The target was a DUF2188 domain-containing protein, or possibly one domain of it. Its binding site spanned several strands, their adjoining loops and one face of a helix.

Target sequence: MDESRYVVRIHPEQGGWWVTRPQWSPLRYLREQGALENAELMAKLHCLTTGQPSGVVLDTADGERVVRRYG

Starting antibody Fv: VH: QVQLQQSGPRLVRPSQTLSLTCAISGDSITSSSARDSWIRQSPSRGLEWLGRTFYYKRWYNDYAVSVKSRITVNPDTSRNQFTLQLNSVTPEDTALYYCARAGTPYYDLGDNALDYWGQGTLVTVSS VL: QSALTQPASVSGSPGQSITISCTGTSSDIGNLFPVNWYQQHPDKAPKVLLYEVYIRPSGVSSRFSGSKSGNTASLTISGLQAEDQADYHCSSLTVEPVMVFGGGTKLTVL

Here is the predicted structure of the unmutated complex.
Amino acid sequence: MDESRYVVRIHPEQGGWWVTRPQWSPLRYLREQGALENAELMAKLHCLTTGQPSGVVLDTADGERVVRRYG
Amino acid sequence: QVQLQQSGPRLVRPSQTLSLTCAISGDSITSSSARDSWIRQSPSRGLEWLGRTFYYKRWYNDYAVSVKSRITVNPDTSRNQFTLQLNSVTPEDTALYYCARAGTPYYDLGDNALDYWGQGTLVTVSS
Amino acid sequence: QSALTQPASVSGSPGQSITISCTGTSSDIGNLFPVNWYQQHPDKAPKVLLYEVYIRPSGVSSRFSGSKSGNTASLTISGLQAEDQADYHCSSLTVEPVMVFGGGTKLTVL
Repeated sequence: MDESRYVVRIHPEQGGWWVTRPQWSPLRYLREQGALENAELMAKLHCLTTGQPSGVVLDTADGERVVRRYG
Repeated sequence: QVQLQQSGPRLVRPSQTLSLTCAISGDSITSSSARDSWIRQSPSRGLEWLGRTFYYKRWYNDYAVSVKSRITVNPDTSRNQFTLQLNSVTPEDTALYYCARAGTPYYDLGDNALDYWGQGTLVTVSS
Repeated sequence: QSALTQPASVSGSPGQSITISCTGTSSDIGNLFPVNWYQQHPDKAPKVLLYEVYIRPSGVSSRFSGSKSGNTASLTISGLQAEDQADYHCSSLTVEPVMVFGGGTKLTVL
């Protein structure tokens, strides 16, 4: 994921699935699917409203995986 | 067993700062699953979420756009409480103010259900 | 204007079922999930009735049920009782995140 891209990150941590992104407070979801669906919405909305390329990255113990790109 | 107890003045003059305090018992303000909010209610606008504070590795705040320029929500860990400060009030800020806590881990979209509420403080802004 | 639209009032007779709707007004807010419902009696703080559209916390009667279709969440009260007379509020968390409430619905039991 390049440095100019707005990245929404998801990781599992004690107590849930955390979604983090620049300039906003972290969100906690109970289930991975909820975190993924909402992270994709956040990234898509950011791209549509600002024009900045965006994406979703899943961080796990095995490393990070790009889930989605927009723009 | 979590309880929220509010305190603060009921009358504030225009242009002054409205300050309210919410004391938490039965759990810590630093609980990582908890989100502590201020909400107000008026006949004309209904329930209106104003902002929140929470701790996750550091302190975070989120504020409603309508009040973001005037609001501060501060935690006080030594007293296990959090405060509302709303600057430059007008009569339109007259409302019943509540503090509330969202804290259950079973939510898919964050901790947005407000399980615990304070008793409410009616604040009048008038000359 | 509220981002969530509720009818201003609903009425019913004891024993009837009634439904209160909560509709999102912008596709950019996303789906109304999770939607929470609160009951508020006069001079009392709101109390959670339903989490995540459907889920009843302990102590809430099975007469209260929820559903969602598209951008509309619904609260259904079956077997209407006098104590159900109250204000009902829906809420959701937007992606910013900002919590939003509907305008509230006054339920009258005739």

Residues are numbered sequentially along each chain, not by an antibody numbering scheme. All structures and outcomes here were computed, and none was tested experimentally.

The first variant combined light-chain p.Glu96Ser and p.Pro97Asn in CDR-L3, and its binding was expected to be stronger than the starting design's. Pro97 had only rested against target Leu27. Asn97 kept that contact, reached target Trp24 and hydrogen-bonded to target Arg21 and Ser25, while Ser96 lay against Trp24 as the glutamate had. An amide offers hydrogen bonds that proline cannot, a plausible source of the gain, although neither replacement was tested alone. This variant became the current lead.

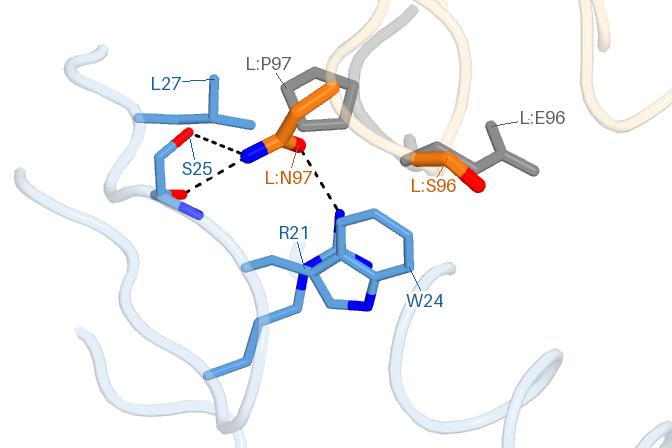
Light-chain p.Pro97Asn and p.Glu96Ser with target Arg21, Trp24, Ser25 and Leu27, showing old side chains in gray, new ones in orange and target residues in blue. Each close-up shows one of several predicted models, with close polar atoms joined by dashes; the text follows the consensus of the predictions, so the two can differ.

Heavy-chain p.Lys57Asn with p.Asp111Tyr lowered predicted affinity. In CDR-H2, Lys57 had formed a salt bridge with target Glu13, whereas the shorter, neutral asparagine found no stable partner. In CDR-H3, Tyr111 leaned on target Arg28, which the aspartate had only grazed. The added packing may have been too little to repay the lost charge pair.

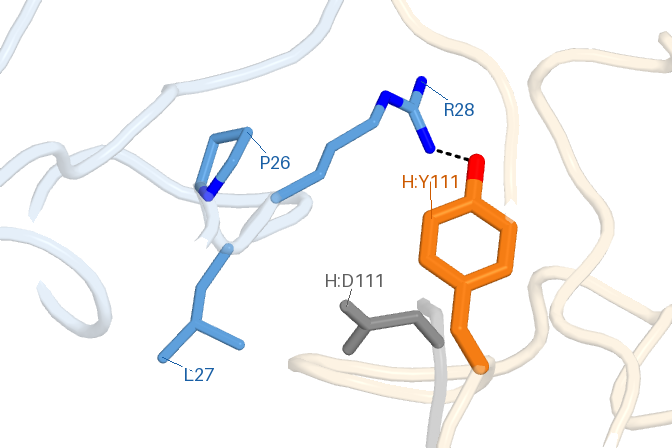
Heavy-chain p.Asp111Tyr with target Pro26, Leu27 and Arg28.

The heavy-chain p.Phe54Arg variant was compared with the current lead, and its modelled binding was judged far worse. The CDR-H2 phenylalanine had covered target Ser25 and Pro26. The arginine could not be placed reliably, so its contacts were unknown, but a flexible, charged chain was probably a poor substitute for a flat ring against proline.

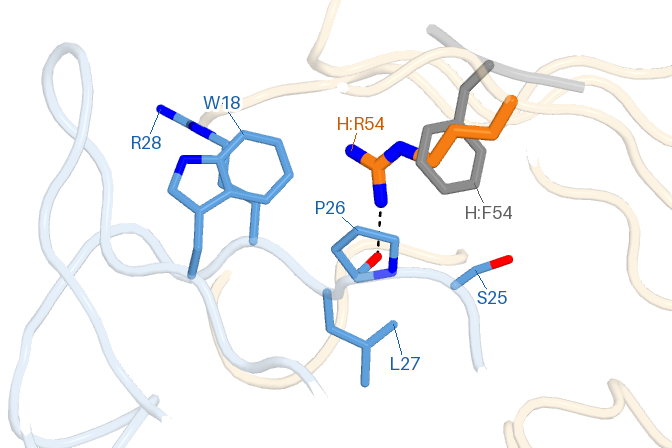
Heavy-chain p.Phe54Arg with target Trp18, Ser25, Pro26, Leu27 and Arg28.

Together, heavy-chain p.Phe54Met and p.Asp111Trp weakened predicted binding. Met54 still met target Ser25 and Pro26, and Trp111 settled against target Leu27, previously only brushed. Elsewhere, heavy-chain Arg35 gained a hydrogen bond to the target backbone, but light-chain Glu52 lost its salt bridge to target Arg31. Either replacement could have disturbed the fit.

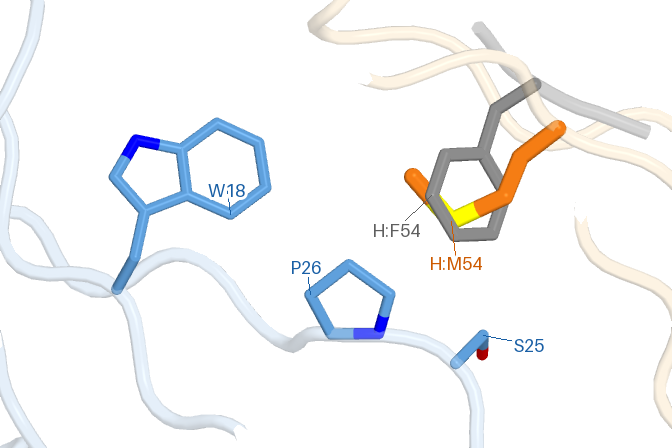
Heavy-chain p.Phe54Met with target Trp18, Ser25 and Pro26.

With heavy-chain p.Lys57Gln and light-chain p.Asn97Ile in place, the binder was predicted to underperform the current lead. Gln57 reduced the salt bridge with target Glu13 to a faint contact. Ile97 fitted against target Trp24, Ser25 and Leu27, but its hydrocarbon side chain could not reproduce the hydrogen bonds to Arg21 and Ser25. Filling the space was apparently no substitute for polar pairing.

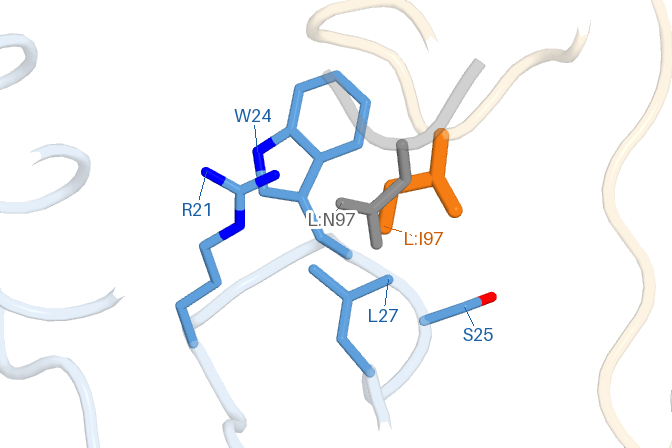
Light-chain p.Asn97Ile with target Arg21, Trp24, Ser25 and Leu27.

Under heavy-chain p.Tyr60Thr, the computed interface became weaker. This CDR-H2 tyrosine had spanned target Ser25 and Pro26, while threonine reached only Ser25. Light-chain Phe33 also parted from target Leu41. Aromatic rings stack well on proline, and losing that arrangement was a likely cost.

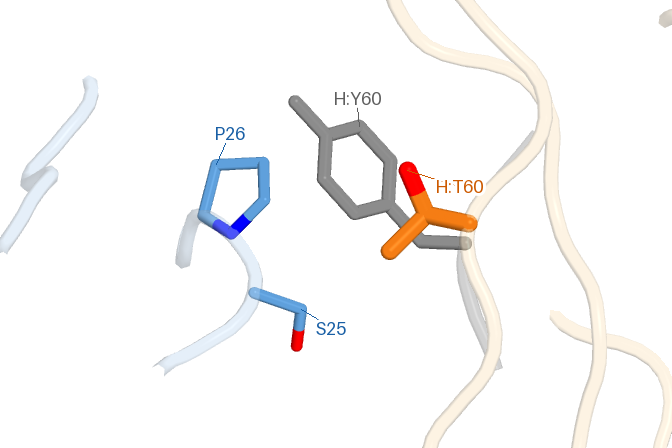
Heavy-chain p.Tyr60Thr with target Ser25 and Pro26.

For the heavy-chain p.Phe54Val variant, binding was expected to be weaker than the current lead's. Valine held on to target Ser25 but not Pro26, and the salt bridge from light-chain Glu52 to target Arg31 disappeared. Alongside the arginine and methionine variants, this suggested that position 54 needed the breadth of a ring as well as hydrophobicity.

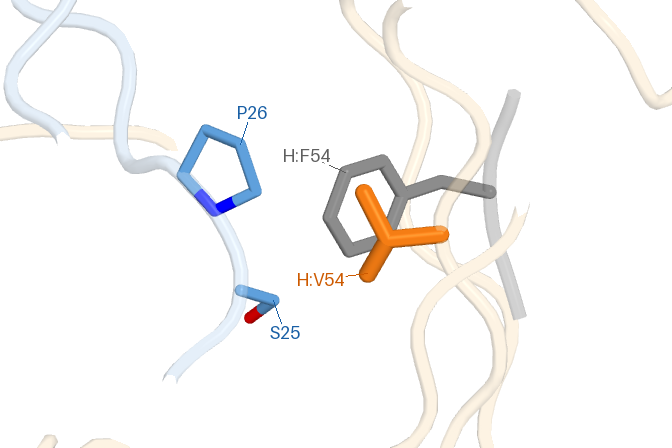
Heavy-chain p.Phe54Val with target Ser25 and Pro26.

Light-chain p.Pro34Asp, in CDR-L1, improved predicted affinity. Proline had made no lasting target contact, and aspartate only skimmed target Tyr29, so local contacts explained little. Farther away, new hydrogen bonds joined the heavy-chain Ser33 backbone to target Arg28 and light-chain Tyr54 to target Arg31. Removing a rigid proline may have let the antibody settle differently. The replacement was carried into the current lead.

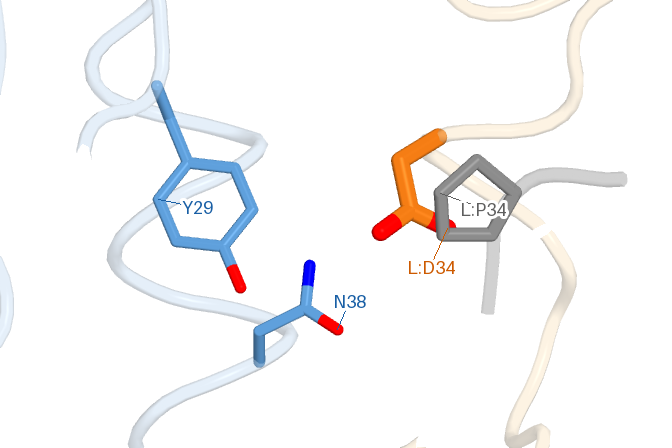
Light-chain p.Pro34Asp with target Tyr29 and Asn38.

The variant pairing heavy-chain p.Ser32Ile and p.Tyr56Asn was judged far worse than the current lead in modelled binding. Ile32, in CDR-H1, made firmer contact with target Trp18 than serine had. Tyr56, in CDR-H2, had hydrogen-bonded to target Glu13 and lain across Glu13, Trp18 and Pro26, whereas asparagine retained only Trp18. Losing both ring and hydroxyl seemed costly, though the pairing left each replacement's share unknown.

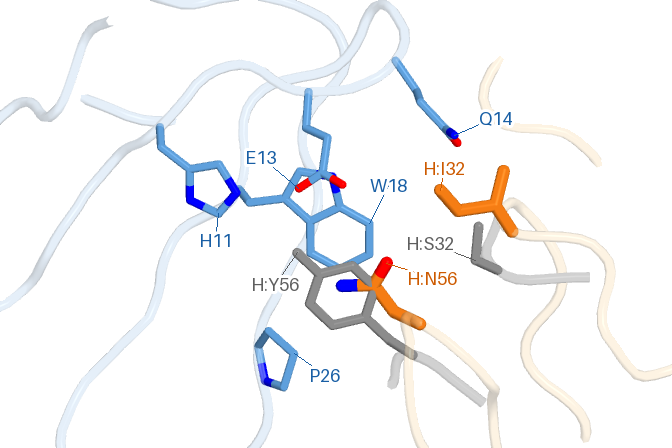
Heavy-chain p.Tyr56Asn and p.Ser32Ile with target His11, Glu13, Gln14, Trp18 and Pro26.

Light-chain p.Asp34Thr and p.Val95Gln together weakened computed binding. Thr34 stayed at the fringe of the interface, like the aspartate. In CDR-L3, Val95 had nestled against Leu41, Met42 and Leu45 on the target helix. Glutamine preserved the backbone hydrogen bond to target Arg21 but, of those three, touched only Leu45. A polar amide probably suited this greasy patch less well.

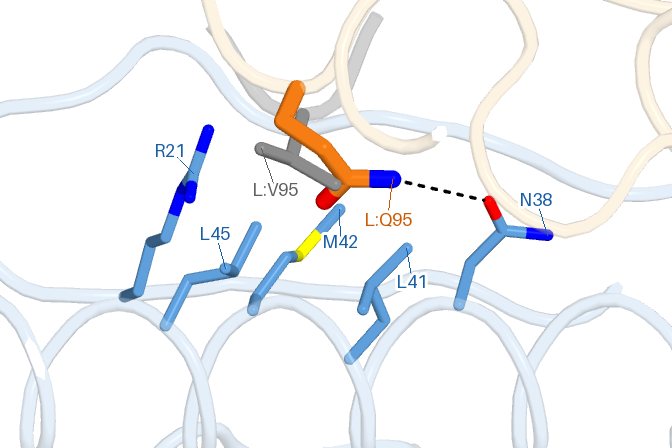
Light-chain p.Val95Gln with target Arg21, Asn38, Leu41, Met42 and Leu45.

With heavy-chain p.Asp108Gly and light-chain p.Leu93Phe in place, the binder was predicted to roughly match the current lead. Glycine gave up a CDR-H3 salt bridge to target Arg28, while Phe93 sat on target Leu27 as leucine had. New contacts from heavy-chain Asn61 to target Ser25 and heavy-chain Pro105 to target Arg28 may have compensated. Neither replacement was kept.

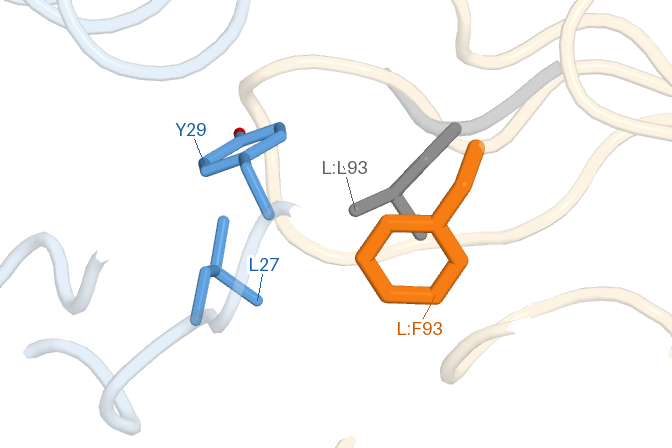
Light-chain p.Leu93Phe with target Leu27 and Tyr29.

Under light-chain p.Phe33Leu, the modelled interface grew weaker. The CDR-L1 ring had rested on target Arg31, Gln33, Gly34 and Glu37, around the start of the helix. Leucine made only glancing contact with target Asn38 and Leu41, and hydrogen bonds elsewhere to target Arg28 and Arg31 vanished. The broad ring may have helped set the antibody's orientation.

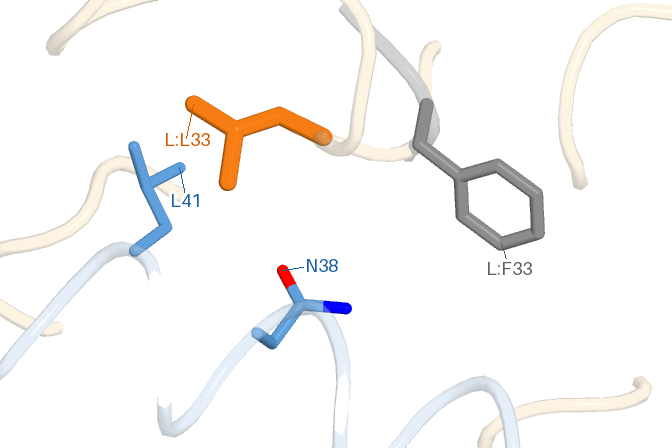
Light-chain p.Phe33Leu with target Asn38 and Leu41, the old binder overlaid on the new pose.

For the variant with heavy-chain p.Tyr60Arg and p.Leu109Glu, binding was expected to be far weaker than the current lead's. Arg60 kept target Pro26 but let go of Ser25, and Glu109 in CDR-H3 lost leucine's slight contact with target Leu30. The salt bridge between heavy-chain Asp108 and target Arg28 also broke. Neither new charge found a partner on the target, which may explain the large drop.

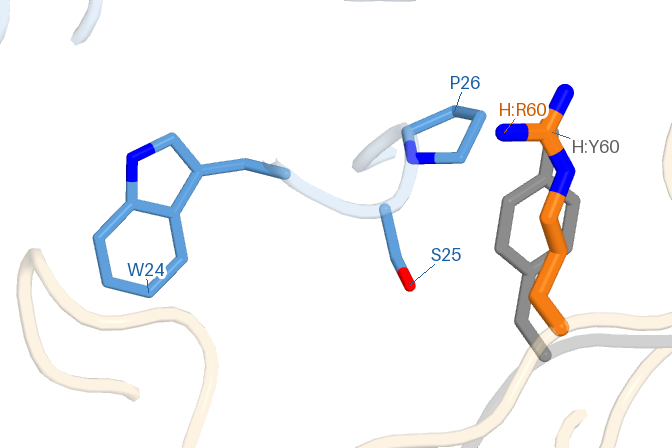
Heavy-chain p.Tyr60Arg with target Trp24, Ser25 and Pro26.

Heavy-chain p.Asp108Val with p.Asp111Val reduced predicted affinity. In the current lead, both aspartates formed salt bridges with target Arg28, and Asp111 also hydrogen-bonded to its backbone. Val108 made no consistent contact, while Val111 offered only packing against target Arg28 and Tyr29. Making both positions nonpolar probably left the arginine short of suitable partners.

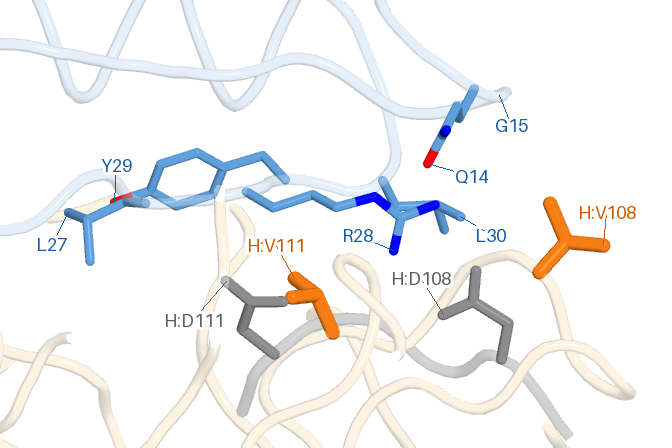
Heavy-chain p.Asp111Val and p.Asp108Val with target Gln14, Gly15, Leu27, Arg28, Tyr29 and Leu30.

The variant combining heavy-chain p.Asp111Asn and light-chain p.Ser96Arg was set against the current lead, and its computed binding was judged better. Asn111 surrendered the interactions with target Arg28 and scarcely reached Leu30. Arg96 lay against target Trp24 as serine had, now offering a cation to the aromatic ring. Meanwhile, heavy-chain Gly110, heavy-chain Asn112 and light-chain Glu52 gained hydrogen bonds to the target backbone at Leu30, Arg28 and Arg31, respectively. These may have outweighed the lost salt bridge, though neither replacement could be credited alone. Both entered the current lead.

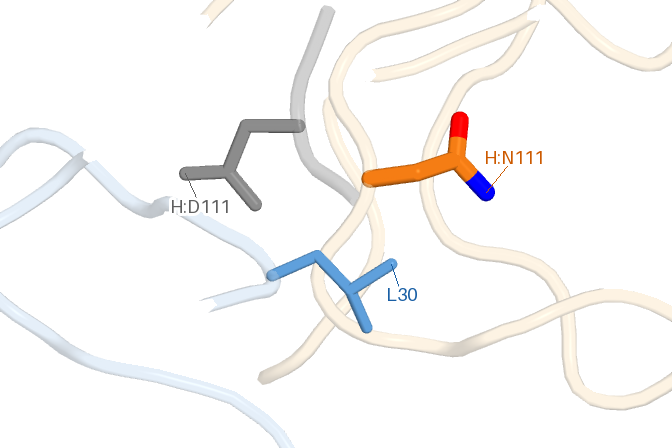
Heavy-chain p.Asp111Asn with target Leu30, the old binder overlaid on the new pose.

Heavy-chain p.Asn112Met weakened predicted binding. The CDR-H3 asparagine had hydrogen-bonded to the backbone of target Arg28, whereas methionine found no lasting contact. The backbone pairing between heavy-chain Gly110 and target Leu30 went too, suggesting that the small amide helped hold the loop along the target.

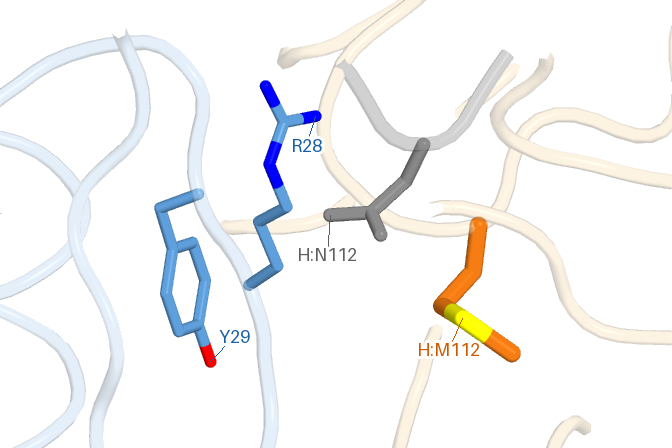
Heavy-chain p.Asn112Met with target Arg28 and Tyr29.

With heavy-chain p.Ser33Gln and light-chain p.Glu52Asp in place, modelled binding was about level with the current lead's. Gln33, in CDR-H1, pressed on target Arg28, which serine had hardly reached. Asp52, in CDR-L2, kept the salt bridge to target Arg31 but lost the longer glutamate's hydrogen bonds to the Leu30 and Arg31 backbone. Light-chain Asn31 gained a hydrogen bond to target Glu37. Gains and losses apparently cancelled, and the current lead stood.

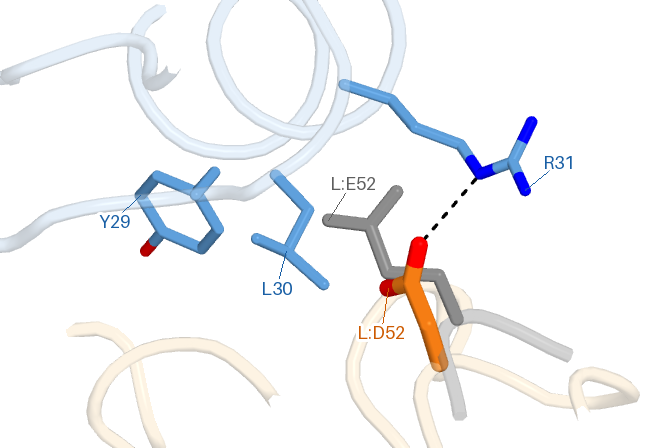
Light-chain p.Glu52Asp with target Tyr29, Leu30 and Arg31.

The best design overall differed from the start by heavy-chain p.Asp111Asn and light-chain p.Pro34Asp, p.Glu96Arg and p.Pro97Asn. It was predicted to bind far better than the start, and its interface was modelled with confidence.

Final sequence: VH: QVQLQQSGPRLVRPSQTLSLTCAISGDSITSSSARDSWIRQSPSRGLEWLGRTFYYKRWYNDYAVSVKSRITVNPDTSRNQFTLQLNSVTPEDTALYYCARAGTPYYDLGNNALDYWGQGTLVTVSS VL: QSALTQPASVSGSPGQSITISCTGTSSDIGNLFDVNWYQQHPDKAPKVLLYEVYIRPSGVSSRFSGSKSGNTASLTISGLQAEDQADYHCSSLTVRNVMVFGGGTKLTVL

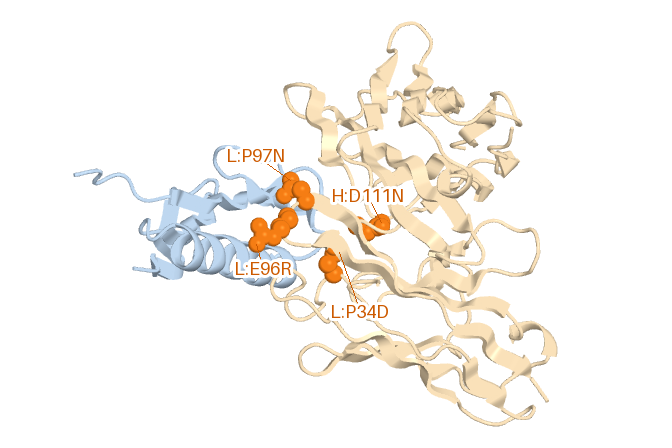
The whole final complex, with the target in pale blue, the binder in pale orange and side chains that differ from the start as orange spheres.

Against this target, the predictions favored aromatic residues at heavy-chain 54, 56 and 60, gathered around target Trp18, Ser25 and Pro26, with Tyr56 also hydrogen-bonding to target His11 and Glu13. Along the target helix, they favored a ring at light-chain 33 and a compact hydrophobic residue at light-chain 95. The target loop from Arg21 to Ser25 was best matched by asparagine at light-chain 97, with arginine beside it at 96, although both arrived in paired replacements. Along target Arg28 to Arg31, the preferred arrangement relied on hydrogen bonds to the backbone, with asparagine at heavy-chain 112, and on an acid at light-chain 52 facing Arg31. Aspartate was preferred to proline at light-chain 34, perhaps indirectly.

The predictions disfavored shrinking the CDR-H2 aromatics and, especially, variants that exchanged them for arginine. Variants that traded hydrogen-bonding amides for hydrophobic side chains, removed the charge at heavy-chain 57, or put aromatic or nonpolar residues at heavy-chain 111 also fell behind, though most of that evidence came from pairs of replacements.